Exploring a minibinder for the bacterial enzyme RlpA

The target, from the endolytic peptidoglycan transglycosylase RlpA: MLPTPAAPSLELDIEPIAGGVASYYGRHLAGARTASGQRFNPDALTCAHRTLAFGTKVQVTNPANGESVVVTVNDRGPFHGNRVIDLSHAAAEEIGILGKGSSKVELAVLND

The starting minibinder, 79 residues long: QPFSFAENLSPSDHIGVLRALVYRATPEDMRELMRNPKFVSDFIRIFEELEKSGLLERNLTEEEIRNLREKYEAMRRLQ

A model of the two together, with the target as the first chain:
């Protein structure tokens, strides 16, 4: 059996960024234009962030249950001072925050 | 931390922030933003620059611009 140095492609370059309170879009916003000009699709894994470039991939972790999802920034906001990210409906569902209004999350930027 | 226009955003990012204000800033959000003198001065500067360059008309609907002009006029009264 040959020893092979492992360089697994699964080791992502993850940069933690400031976390905080997350909320999510209502499904009634389907089809509204986001800040990027795209139409909001509640079933896509997307988010609003105040300053990250559109197209940035963000890992969002719910520390209460340990679930994570990767979302793509396509919108701006939130505008309330203690919220840091607004998630699509699908992203909120994936990390188990639907029905809670808002929840604490941890954030990290992923390098592709 | 209060919302601000990031200084390193491009004109297309500024259009995006203006669009997001139209659809996703509540009246309470706008009252809070308007208490911040830096936000007010940045909004006024950015709105005027995009209007003069024609980028508002090219990128936003008439209804969106009307909403933003109302905000702009309210902020000008604070100056």

The site consisted mostly of target loops, with a few strand residues. From the binder's first helix, R24 formed salt bridges with target D75 and D86, while V17, A20 and L21 covered target R76 and F79, and R19 lay against target R33. Binder F3, in the N-terminal loop, and D29, in the second helix, also met target F79.

All structures and outcomes here were computed rather than measured, with each effect reflecting how a structure prediction model rated the interface. Each variant was made from the current lead, initially the starting design, and compared with it. Replacements always refer to the binder.

1. A6L+R19M ranked far worse than the starting design. A6, in the N-terminal loop, had only grazed target T51. R19 had rested against target R33, despite their shared positive charge, and hydrogen bonded to the backbone of target A35. Methionine would remove both the repulsion and the bond, but the variant could not be placed reliably on the target, and neither replacement could be blamed alone.

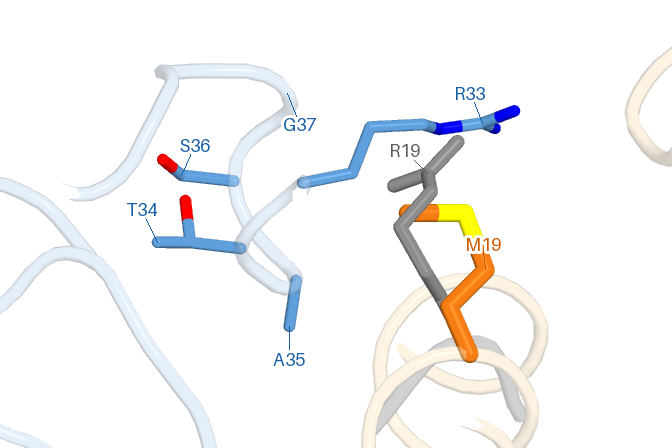
R19M beside target R33, T34 and A35, with the old side chain in gray, the new one in orange and target residues in blue. The close-ups each come from a single predicted structure, whose polar contacts are dashed; the text counts only contacts that most of the models share.

2. R24K was predicted to destabilize the complex. Besides pairing with target D75 and D86, the arginine had leaned on target Y25 and hydrogen bonded to the backbone of target R76. Lysine kept the charge, yet the binding mode became uncertain. Its single amino group probably could not serve as many partners as arginine's broad, flat guanidinium group.

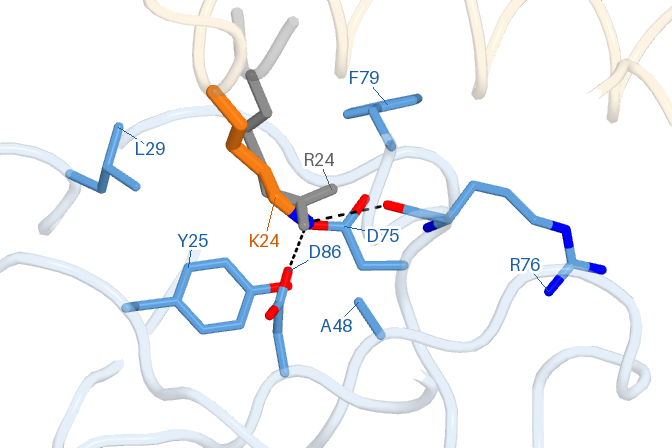
R24K among target Y25, D75, R76 and D86.

3. L9W+A20Y+E64Y was expected to hurt badly. A20 had sat against target R76 and F79, whereas loop residue L9 and fifth-helix E64 had merely brushed target R76 and R33, respectively. No dependable arrangement emerged. A tyrosine may have been too large for the space alanine occupied, although the other replacements could also have contributed.

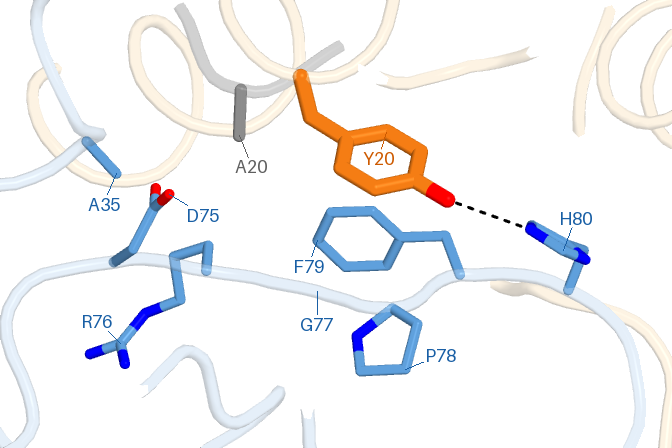
A20Y near target R76, P78 and F79.

4. With Y23A, the design ranked far worse. This first-helix tyrosine had made only glancing contact with target R33, yet trimming it to a methyl group left the binder without a convincing placement. The contacts did not explain so large an effect; perhaps the ring supported the binder's own structure.

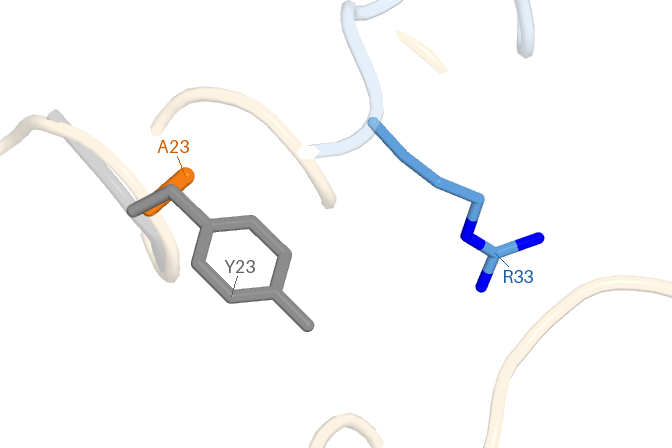
Y23A beside target R33, with the variant overlaid on the earlier design's pose.

5. P2D+L9K+L55E was predicted to stabilize the complex and became the current lead. In the binder's N-terminal loop, D2 skimmed target R50 as proline had, and K9 brought a positive charge near target R76, normally an unfavorable pairing. Position 55, in the fourth helix, had no lasting target contact before or after. Elsewhere, binder L33 gained contact with target F79 while A20 lost it. These shifts offered no clear explanation, and no single replacement could take the credit.

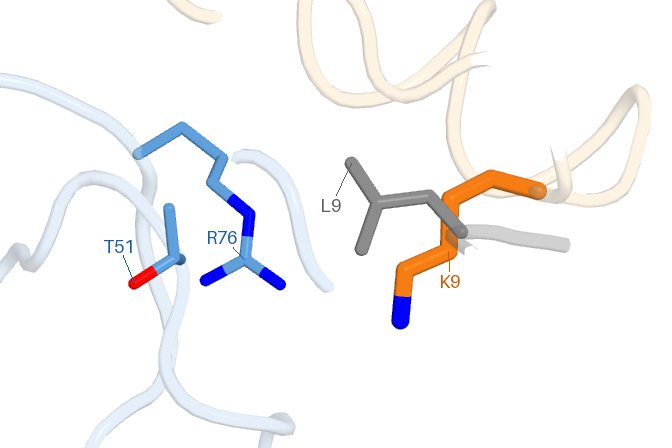
L9K near target T51 and R76.

6. G16Y+R19D+E28Q ranked far below the current lead. In the first helix, G16 had lightly touched target A35, and R19 had hydrogen bonded to the backbone of target T34 and A35. Second-helix E28 had hydrogen bonded to target H80. Aspartate might seem a natural partner for target R33, but no reliable complex was obtained. Crowding at position 16 or lost hydrogen bonds could have outweighed any attraction.

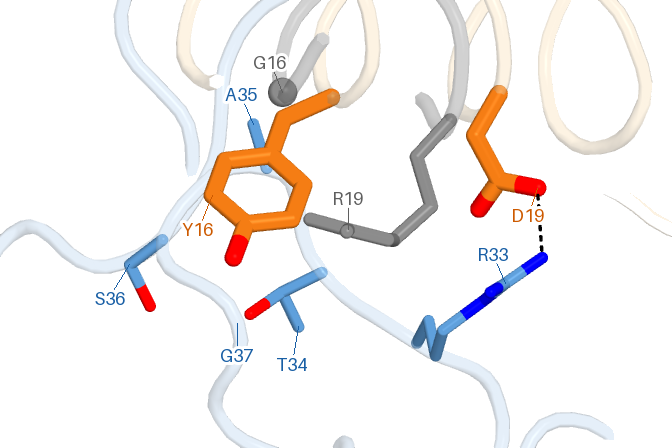
R19D and G16Y alongside target R33, T34 and A35.

7. G16D+Y23H was predicted to destabilize the complex severely. G16 had been just within reach of target A35, and Y23 in this lead had rested on target A32. The variant's position on the target was unresolved. Both replacements brought more polar groups toward small nonpolar side chains, a plausible mismatch, though their effects could not be separated.

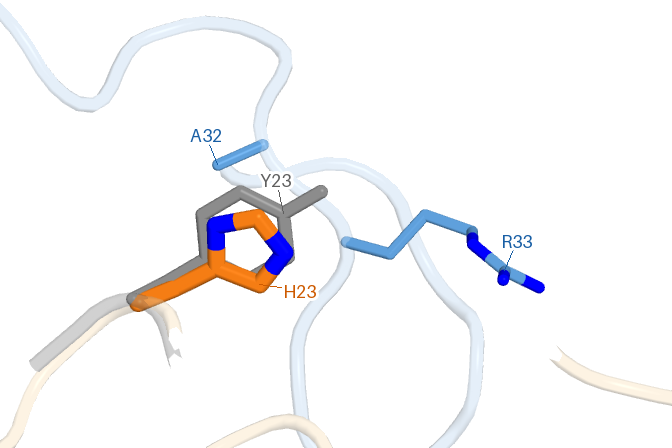
Y23H near target A32 and R33, overlaid on the earlier design's pose.

8. R19N+L33V+L60E was expected to hurt considerably. R19 had supplied hydrogen bonds to the target backbone, second-helix L33 had touched target F79, and loop residue L60 had no persistent partner on the target. Asparagine and valine are both shorter than the residues they replaced and may have fallen short of those contacts, but there was no trustworthy structure in which to check.

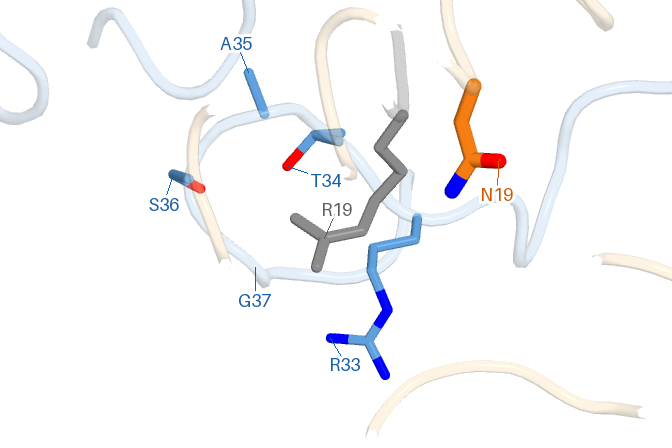
R19N beside target R33, T34 and A35.

9. For R24L, the ranking was far worse. Arginine had combined contacts with the rings of target Y25 and F79 with salt bridges to target D75 and D86. Leucine could offer nonpolar surface but neither charge nor side-chain hydrogen bonds, and the binder found no clear seat. Together with the lysine result, this suggested that the pocket favored arginine's particular reach and bonding geometry.

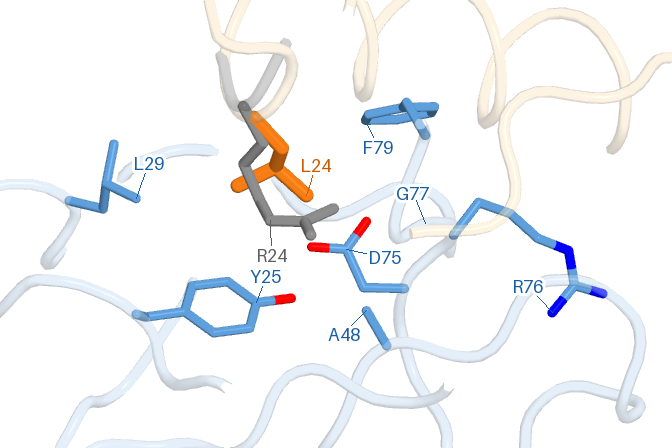
R24L among target Y25, D75, R76 and F79, overlaid on the earlier design's pose.

10. R19Q+R24M+D29E was predicted to be strongly destabilizing. R19 had bonded to the target backbone, R24 had engaged the target aspartates, and D29 had formed a salt bridge with target R83 while touching target F79 and H80. The new complex could not be modelled with confidence. Losing R24 was a likely cause, given the single replacements there, so little could be concluded about the glutamine or glutamate.

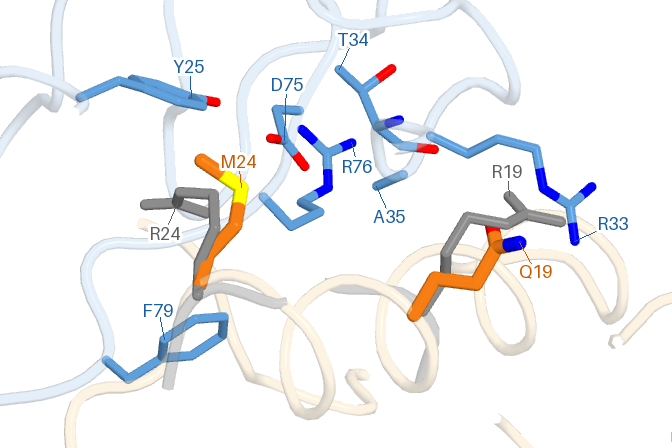
R24M and R19Q with target Y25, R33, A35 and D75, overlaid on the earlier design's pose.

11. G16A ranked far worse. Where glycine had scarcely reached target A35, alanine pressed against both A35 and F54 of the target. Binder R19 also gained contact with target A35 but lost its hydrogen bond to the backbone of target T34. More contact did not mean a better fit: even a methyl group may have nudged the first helix out of its preferred position.

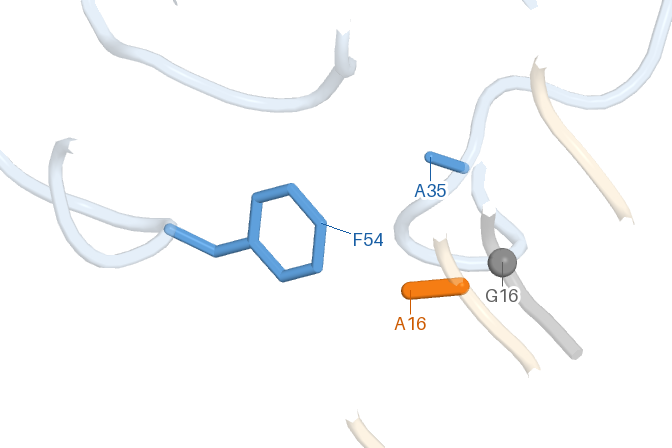
G16A next to target A35 and F54.

12. D2Q+E28G+L33K was expected to hurt a great deal. D2 had been marginal to target R50, but E28 had hydrogen bonded to target H80 and L33 had lain against target F79. No credible binding mode remained. Glycine removes a side chain and tends to loosen helices, while lysine puts a charge where leucine offered nonpolar surface, so either second-helix replacement could have mattered.

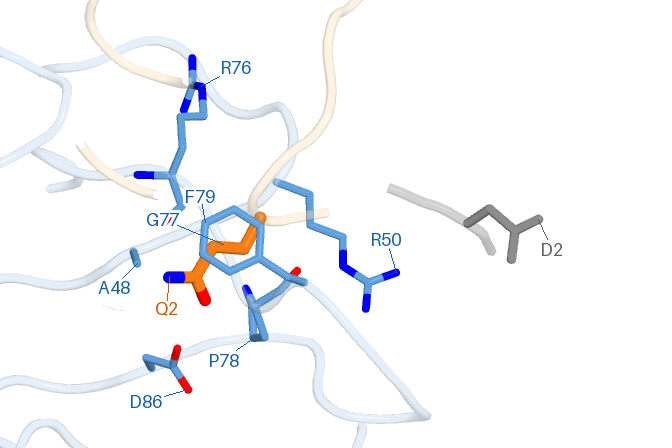
D2Q with target R50, R76 and F79, overlaid on the earlier design's pose.

13. L60F+E62P ranked better, and both replacements were carried forward. Neither position 60, in a loop, nor position 62, in the fifth helix, held a steady contact with the target in either form. Binder A20 regained target F79, and R19 exchanged its hydrogen bond to target T34 for simple close contact. The benefit was presumably indirect, perhaps through better internal packing or a stiffer entry into the helix.

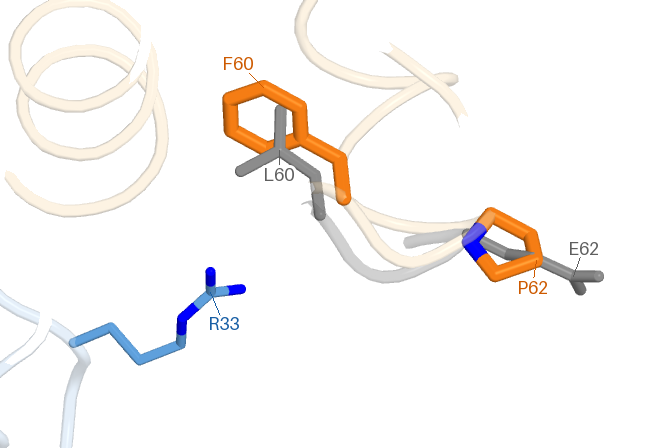
L60F and E62P with target R33.

14. R24Y+A25I was predicted to destabilize the complex greatly. R24 had maintained its network with target D75, D86 and the R76 backbone, while A25, in the following loop, had nestled against target F79. The variant's placement was unreliable. Tyrosine cannot form those salt bridges, which fitted the earlier results at position 24, and the bulkier isoleucine may have added crowding.

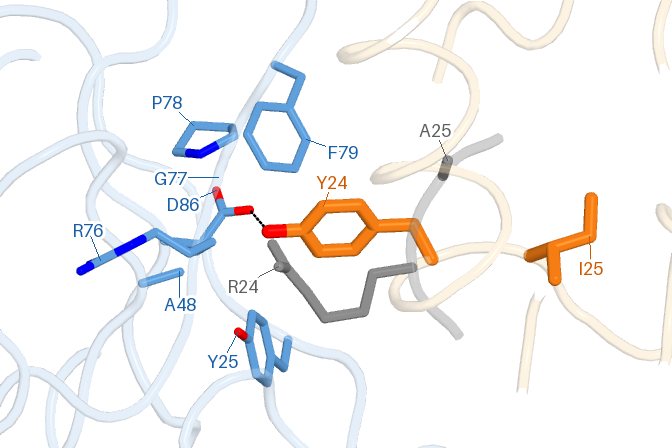
R24Y and A25I among target Y25, R76, F79 and D86.

15. F3E+D29R came out far worse in the ranking. F3 had lain against target R50 and F79, and D29 had paired with target R83 and hydrogen bonded to target H80. The prediction settled on no clear complex. Removing an aromatic contact and facing target R83 with another positive charge were both plausible costs, but neither was tested alone.

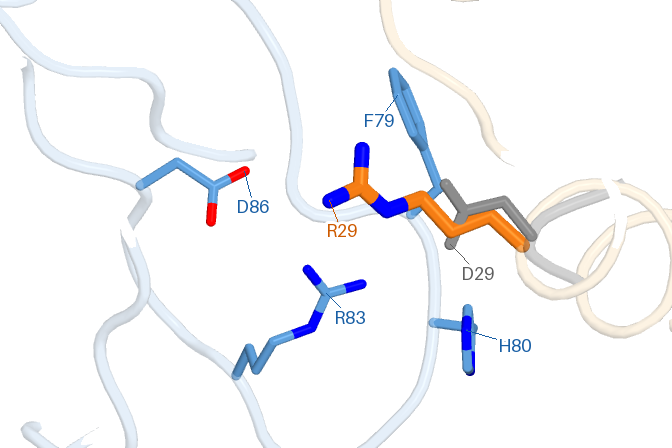
D29R near target F79, H80 and R83, overlaid on the earlier design's pose.

16. N8Q+S10T+K38E was expected to help, making it the current lead. None of the original residues had consistently touched the target. Afterward, loop residue Q8 just reached target R50 and R76, while nearby T10 and third-helix E38 still made no regular contact. Binder D2 now met target H80 and hydrogen bonded to the backbone of target G81, and the backbones of binder F3 and target F79 formed a hydrogen bond. Binder D13 lost a salt bridge to target R76, and A20 lost contact with target F79. A better-seated N-terminal loop may have outweighed those losses, though the responsible replacement was unclear.

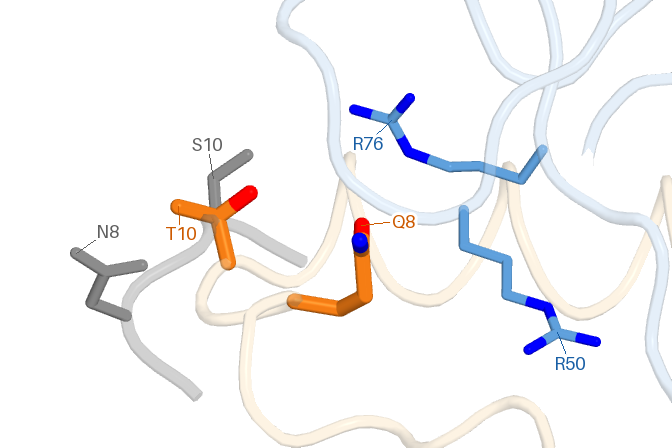
N8Q and S10T near target R50 and R76, with the old binder overlaid on the new pose.

17. G16D+R24K+R76K ranked far worse. The binder's own R76, in the fifth helix, had no sustained target contact, whereas G16 had bordered target A35 and R24 had bridged target D75 and D86. The variant had no well-defined position on the target. R24K had already ranked worse alone, as had even alanine at position 16, so the first-helix replacements were the likelier causes.

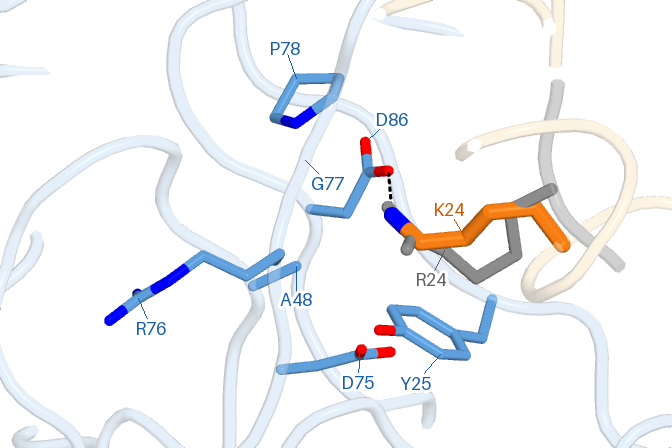
R24K with target Y25, D75, R76 and D86.

18. Q1Y was predicted to destabilize the complex sharply. The binder's first residue had made a hydrogen bond to target R50 through its backbone, which tyrosine could in principle have kept. Nevertheless, the arrangement of the two proteins became uncertain, a result that this contact did not account for.

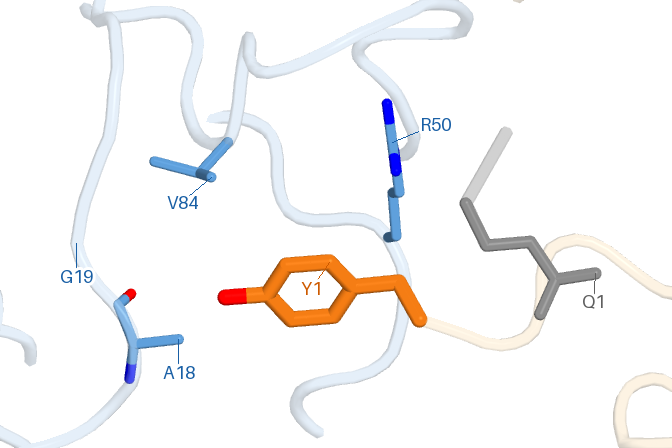
Q1Y with target A18, G19, R50 and V84, overlaid on the earlier design's pose.

19. R19V ranked far better and became the current lead. Valine kept the contacts that arginine had made with target R33 and T34, and binder Y23 and E64 both closed in on target R33. A compact, neutral side chain probably relieved charge repulsion and left room for these neighbors. Methionine, aspartate, asparagine and glutamine had also removed the positive charge, but always alongside other replacements and in earlier leads. Those variants may have suffered from their other changes, or valine's small, branched, nonpolar shape may have mattered.

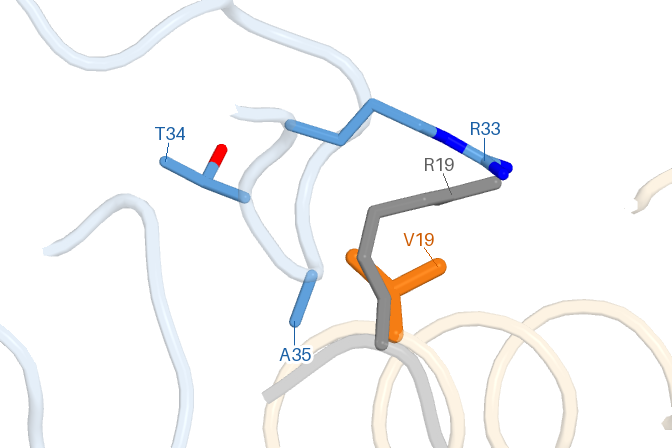
R19V beside target R33, T34 and A35.

The best design overall came from variant 19 and ranked far better than the start, with a confidently predicted interface. It carried P2D+N8Q+L9K+S10T+R19V+K38E+L55E+L60F+E62P.

Its sequence: QDFSFAEQKTPSDHIGVLVALVYRATPEDMRELMRNPEFVSDFIRIFEELEKSGELERNFTPEEIRNLREKYEAMRRLQ

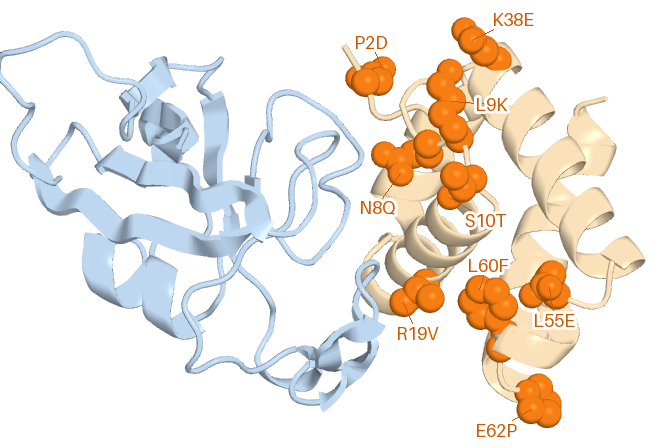
The whole final complex, with the target in pale blue, the binder in pale orange and side chains that differ from the start as orange spheres.

For this target, the predictions favored arginine at binder position 24, bridging target D75 and D86 and bonding to the backbone of target R76. Around target F79 they favored nonpolar side chains, supplied by binder F3, L21, A25 and L33, with acidic D29 pairing with target R83 and E28 beside target H80. Support for that group came from modelled contacts and combined replacements only. Target R33 was best accommodated by a compact nonpolar valine at binder position 19, an aromatic Y23 and a salt bridge from E64.

The predictions argued against replacing binder R24, even with lysine, adding a side chain at G16, stripping the ring from Y23, or putting tyrosine at position 1. More tentatively, they disfavored bulk at position 20 and positive charge at 29 or 33. Apart from R19V, the favored replacements came in groups at positions with little or no direct target contact, leaving the central side chains in place.